# Mutations in a minibinder directed at a PIN domain protein

The binder covered a largely helical surface on a PIN domain-containing protein from Verrucomicrobiota, where leucine, valine and alanine side chains lay among charged residues and neighbouring loops. All structures and binding effects described here, however plausible, were computed rather than measured.

Target sequence: MALGGSGLAPGRRRTGGRGGRRVPRQRGCRTSGQTLLVGIVIHLDTNILIDLVTAHSPQVALIRSWLERGEVLTASSIAWSEFLNGPHSHAQKDAVRAILQGGIRPFDEEQAELASRLFHLTGRCRGSHADCMIAAAALLRREAVATRNLKDFHRFVPHGLILEGIPTLP

Starting binder, an 85-residue minibinder: SELEEKFEEVARRMKRFAKTKKEKKKVRGAADDDDDDDDDEFEELIAMFAALMMALSSGSHDQRKMSKKMVKYAMKFLEFFMELN

The binder faced the target with its second and third helices and the loop between them. A script chose the mutations, and each mutant was built from and compared with the current lead, initially the starting binder.

## M53->G + R64->K + K68->D

M53->G + R64->K + K68->D, applied to the starting binder, yielded a looser predicted binder. Binder M53 had rested against target A98, binder R64 had formed a salt bridge with target E143, and binder K68 had grazed target T35. The mutant could not be placed reliably on the target. Glycine removes a nonpolar side chain and favors helices poorly, while aspartate reverses the charge at 68, but these effects were not separated. The mutations were discarded.

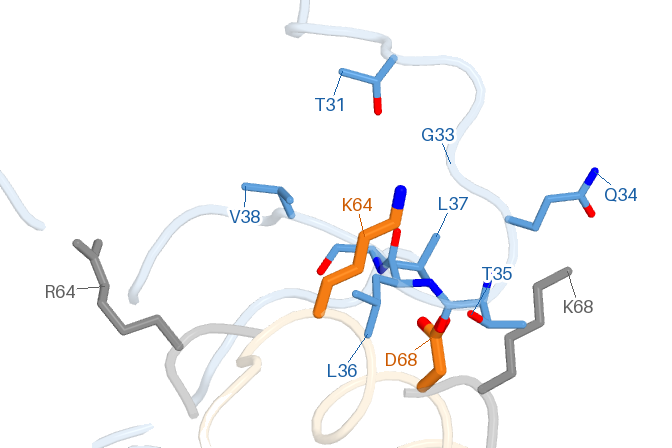
Binder R64->K and K68->D, overlaid on the earlier pose near target Q34, T35 and L37, with old side chains gray, new ones orange and target residues blue. Each close-up shows one of several predicted models, with close polar atoms joined by dashes; the description keeps to bonds found in a majority of the models.

## A50->F + M54->F + F81->E

As a variant of the current lead, A50->F + M54->F + F81->E was predicted to be about equally effective. Binder F81 had lain against target V53, Q92 and A95, whereas E81 kept only Q92. On helix 2, F50 added target A95 to its contact with D94, and F54 also met D94. The binder shifted, and its helix 3 gained some contacts while losing others. The new aromatic rings may have offset the one removed. The lead was unchanged.

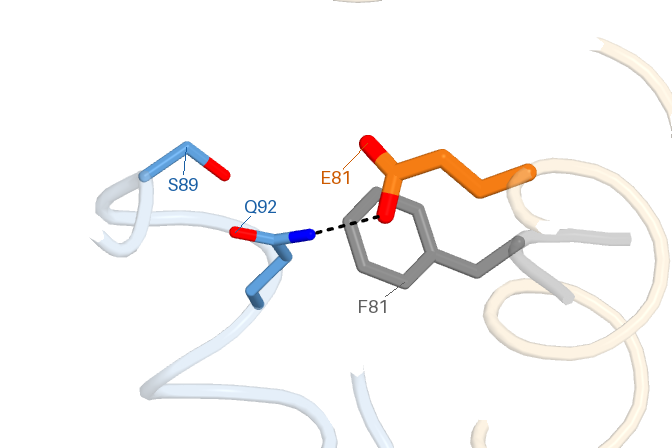
Binder F81->E near target S89 and Q92, with the old binder overlaid on the new pose.

## M82->Q

Following M82->Q, the binder was predicted to bind more strongly. Both side chains at this helix 3 position lay against target V60, and binder M75 lost its contact with target R64, so the contacts did not explain the gain. An amide may simply suit the adjacent target loop, with its polar backbone, better than methionine does. This mutant became the current lead.

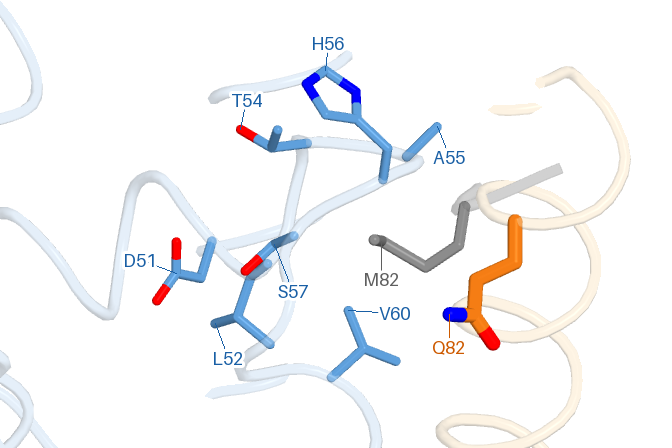
Binder M82->Q beside target V60, D51, L52 and the T54 to S57 loop.

## F49->I + M54->L + N85->D

Predicted binding after F49->I + M54->L + N85->D was weaker. In the lead, binder F49 had lightly touched target I99, M54 had rested on target R97, and the terminal N85 had met target A55. No dependable arrangement emerged for the mutant. Reshaped side chains on helix 2 or the added negative charge at the terminus could have been responsible. None of the mutations was retained.

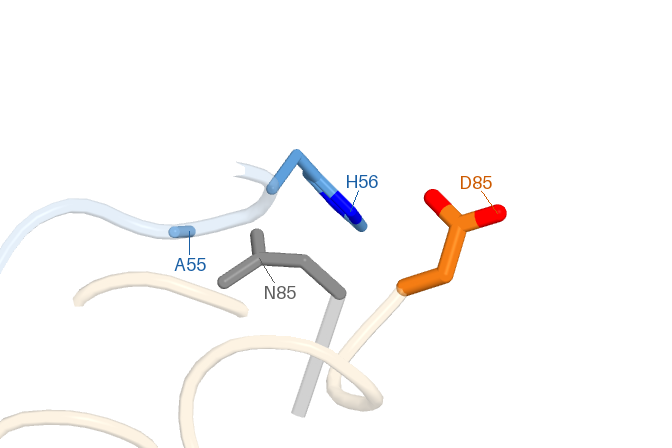
Binder N85->D near target A55 and H56.

## L78->A

The sequence containing L78->A was predicted to bind much more loosely. Binder L78, in helix 3, had lain against target R64, and with alanine there the complex had no well-defined geometry. Shortening the side chain probably removed nonpolar bulk that seated the helix in this sequence. Leucine was kept.

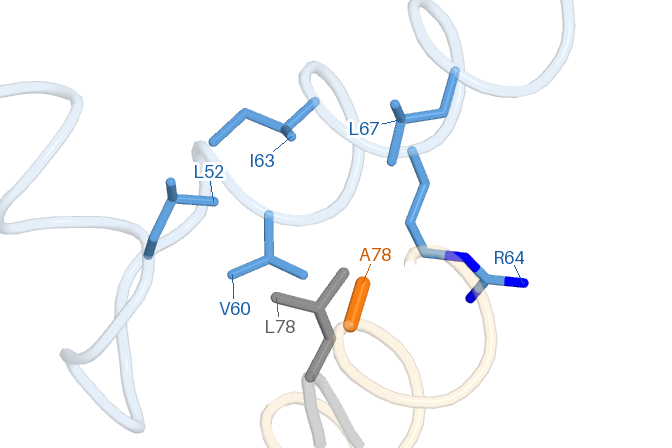
Binder L78->A among target L52, V60, I63, R64 and L67.

## F77->L

When F77->L was modeled, the complex was stabilized. Binder L77 kept the contacts that phenylalanine had made with target A95 and I99. Elsewhere, binder Q82 gained a hydrogen bond to the backbone of target S57, and target R64 now touched binder M75 instead of L78. The smaller aliphatic side chain may have let helix 3 settle more closely while still covering the same nonpolar patch. The mutant became the current lead, carrying L77 and Q82.

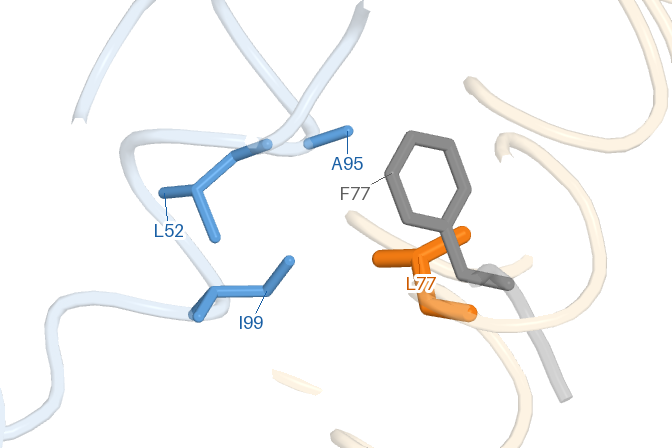
Binder F77->L beside target L52, A95 and I99.

## L78->A in the L77 background

L78->A, applied to the updated lead, yielded a far looser predicted binder. Binder L78 had by now nestled against target L52, V60 and I63, a nonpolar group well matched to leucine. The alanine mutant again lacked a reliable bound position, plausibly because it left that space unfilled. The mutation was rejected.

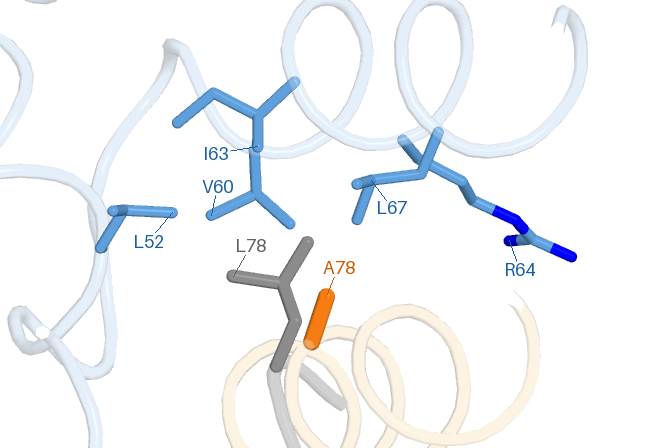
Binder L78->A in the L77 background, among target L52, V60, I63, R64 and L67.

## R64->G + L78->A + F81->L

As a variant of the current lead, R64->G + L78->A + F81->L was a stronger predicted binder. Binder G64 exchanged the salt bridge to target E143 for a backbone-to-backbone hydrogen bond with target G39. Binder A78 only brushed target L52, V60 and I99, while L81 kept V53 and A95 but released Q92. Binder I46 gained contact with target Q92, and Q82 gained a hydrogen bond to the backbone of target L52.

Alanine at 78, unfavorable twice on its own, was therefore accommodated in this company. Reducing both 78 and 81, a helical turn apart, may have allowed a closer fit, or glycine may have relaxed the binder loop. No single mutation could be credited, and all three were carried forward.

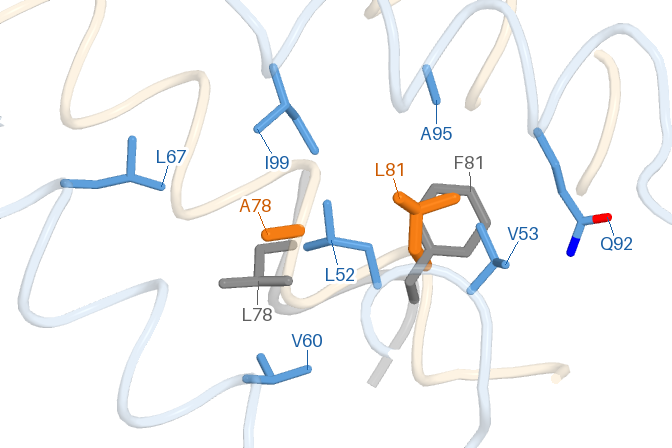
Binder F81->L and L78->A among target L52, V53, V60, Q92, A95 and I99.

## S67->N + A78->E + L81->E

Following S67->N + A78->E + L81->E, the binder was predicted to bind far more weakly, and its placement became uncertain. Binder S67 had only skimmed target T35 and L36, but A78 and L81 had faced nonpolar target residues including L52, V53 and A95. Burying two carboxylates there would probably be costly. Glutamate at 81 had been tolerated earlier, alongside L78 and new aromatic residues and in a shifted pose, so it could not be blamed alone. The lead stood.

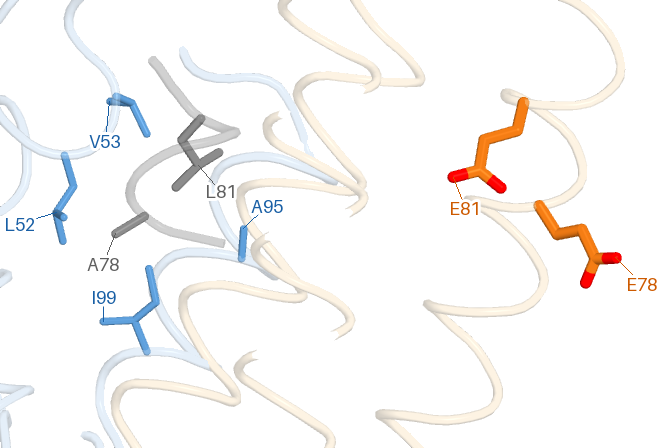
Binder L81->E and A78->E, overlaid on the earlier pose near target L52, V53, A95 and I99.

## S60->T

Predicted binding after S60->T was about the same. Neither serine nor threonine at this binder loop position made a persistent contact with the target, so the added methyl group apparently had little to act on. Serine was retained.

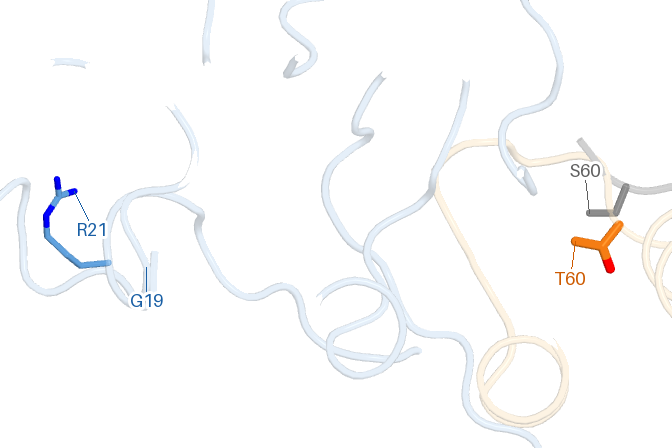
Binder S60->T with target G19 and R21.

## A47->F + L81->F

The sequence containing A47->F + L81->F was predicted to bind much more loosely. Binder A47 had sat just within reach of target A91, and L81 had rested on target V53 and A95. The mutant could not be positioned with confidence. A ring at 47 may have crowded the target helix. The mutant also restored the pairing of A78 with F81 found in both unfavorable L78->A mutants, so either change could have contributed. Both were discarded.

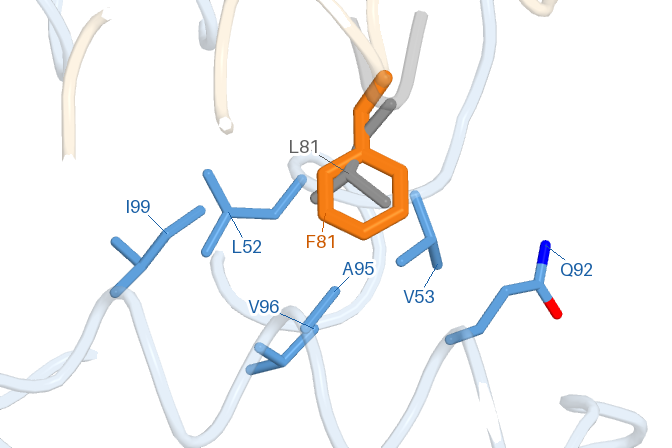
Binder L81->F among target L52, V53, Q92, A95 and I99.

## A50->E

When A50->E was modeled, the complex was strongly destabilized. Binder A50, in helix 2, had lain against target D94 and A95, and the mutant had no trustworthy binding mode. Phenylalanine had been accepted here in an earlier combination, which suggested that charge mattered more than size: glutamate would place a carboxylate next to that of target D94. Alanine was kept.

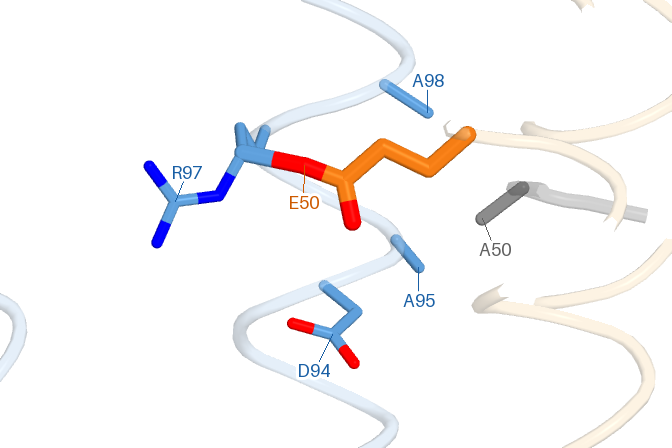
Binder A50->E near target D94, A95, R97 and A98.

## Q63->S

Q63->S, applied to the current lead, yielded a binder predicted to be roughly equivalent. Binder Q63 had lain against target R105 and hydrogen bonded to it, whereas serine held no lasting contact. Binder L81 gained target L52, and N85 lost target A55. The loop hydrogen bond appeared dispensable, perhaps because water could satisfy the same groups. The mutation was not adopted.

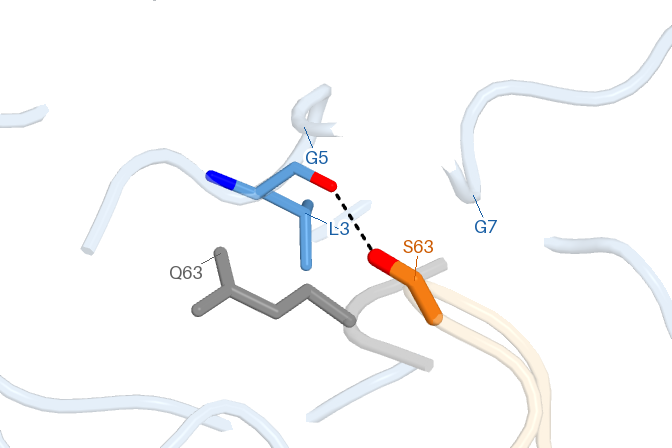
Binder Q63->S with target L3, G5 and G7, the old binder overlaid on the new pose.

## E43->Q + M75->I

As a variant of the current lead, E43->Q + M75->I was predicted to be a stronger binder. Binder Q43 preserved the hydrogen bond to target S89 while shedding a negative charge. Binder I75 kept the contacts of methionine with target L67 and E68 and added target R64. The less flexible isoleucine may have fitted well against leucine and the aliphatic stems of the charged residues, although the two mutations were not tested apart. Both entered the current lead.

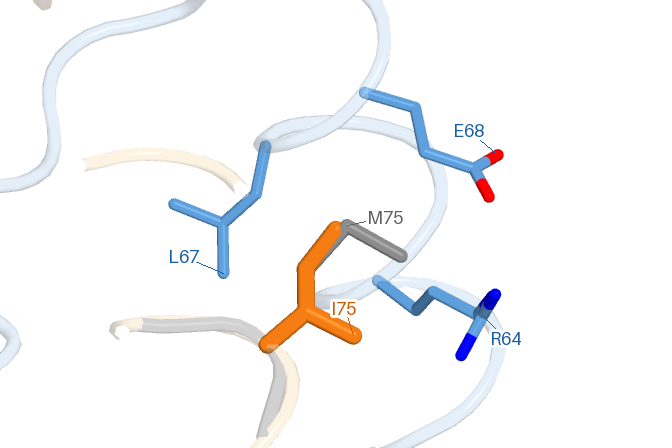
Binder M75->I against target R64, L67 and E68.

## I46->K

Following I46->K, the binder was predicted to bind much more weakly. Binder I46, in helix 2, had covered target A91 and Q92, and the lysine mutant had no clearly defined place on the target. Lysine probably lost the compact nonpolar fit and brought a charge into a sheltered site. Isoleucine was retained.

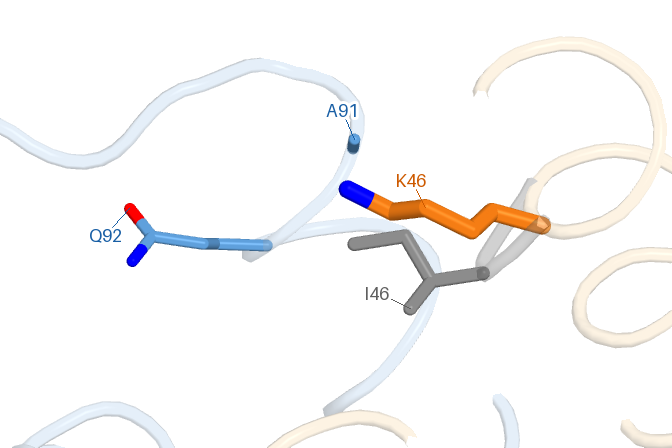
Binder I46->K near target A91 and Q92.

## E79->D

Predicted binding after E79->D was essentially unchanged. Both acidic side chains at this helix 3 position formed a salt bridge with target R64. The long, flexible arginine could presumably adjust to the shorter partner. The lead kept glutamate.

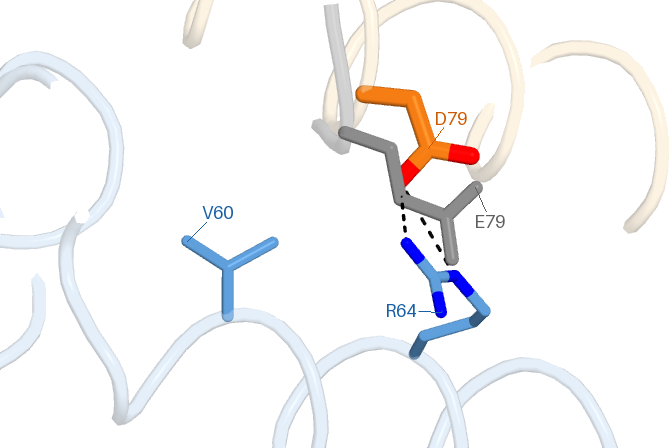
Binder E79->D near target V60 and R64.

## A74->V

The sequence containing A74->V was predicted to bind more loosely. Binder A74 had touched target L67, and valine additionally reached target I99 and Q101. Although binder Q43 gained target A91, binder I46, A50 and L81 lost target Q92, D94 and V53, respectively. The branched side chain may have acted as a wedge, adding local contacts while displacing both helices. Alanine stayed in the lead.

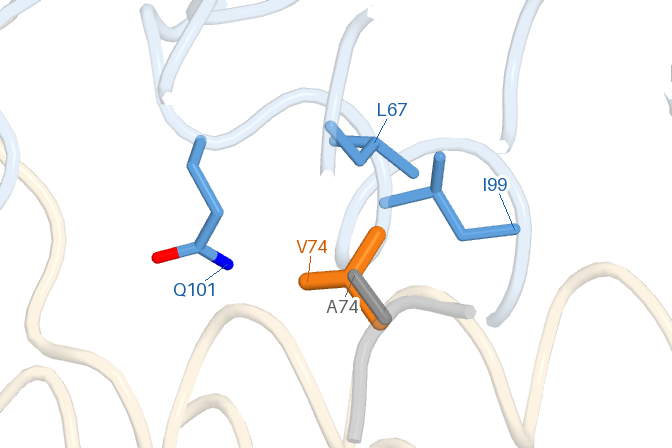
Binder A74->V among target L67, I99 and Q101.

## D37->E + M53->L + S57->K

When D37->E + M53->L + S57->K was modeled, the complex was largely unaffected. Binder position 37 had no stable target contact with either acid, and L53 rested on target A98 as methionine had. Binder K57 made fuller contact with target Q101 than serine had, without evident benefit. These helix 2 mutations were not carried forward.

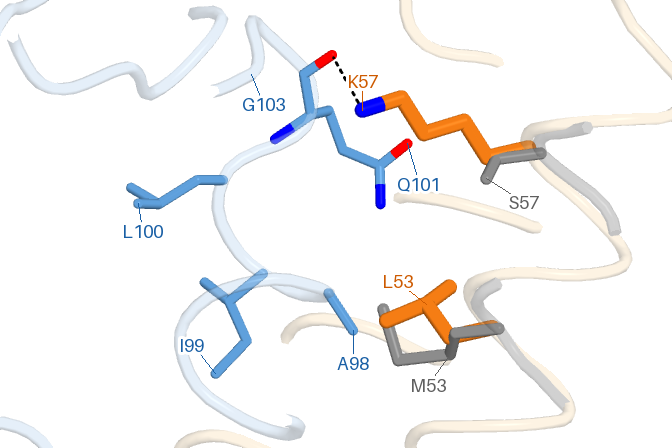
Binder M53->L and S57->K near target A98, I99 and Q101.

## The final design and the preferences of the target

The best design was the lead established by E43->Q + M75->I. Relative to the start it carried E43->Q + R64->G + M75->I + F77->L + L78->A + F81->L + M82->Q, and it was predicted to bind far better, with a confidently modeled interface.

Final sequence: SELEEKFEEVARRMKRFAKTKKEKKKVRGAADDDDDDDDDEFQELIAMFAALMMALSSGSHDQGKMSKKMVKYAIKLAEFLQELN

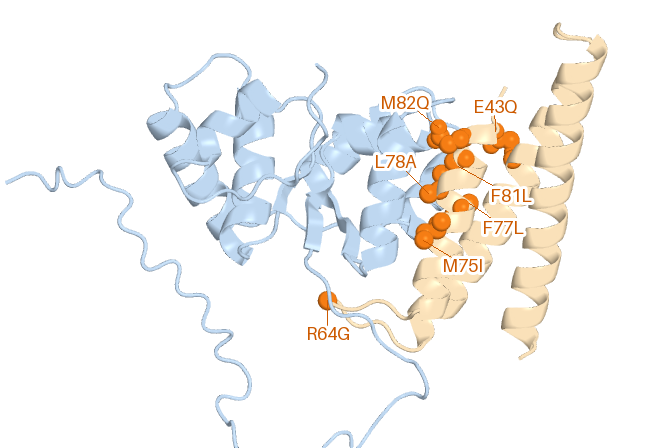
The final complex, with the target in pale blue, the binder in pale orange and side chains that differ from the start as orange spheres.

The predictions favored a closely fitting aliphatic face on binder helix 3: I75 against target R64, L67 and E68, L77 against target A95 and I99, and L81 against target L52, V53 and A95. Position 74 preferred alanine to valine. Position 78 depended on its surroundings, favoring leucine while F81 was present and accepting alanine alongside L81 and G64. On helix 2, the favored residues were isoleucine at 46, an uncharged residue at 50, and methionine or leucine at 53, covering the target helix from A91 to A98.

Polar contacts surrounded this core. Binder Q82 hydrogen bonded to the target backbone at D51, L52, T54, H56 and S57, binder Q43 reached target S89, and either acid at binder 79 paired with target R64. Binder M66 and K68 formed backbone hydrogen bonds with target L37 and T35, while loop positions 60 and 63 tolerated the small polar replacements tried.

The predictions argued against lysine at binder 46, glutamate at 50 and extra bulk at 74. With less certainty about the individual causes, they also disfavored paired acids at 78 and 81 and the combination of A78 with F81.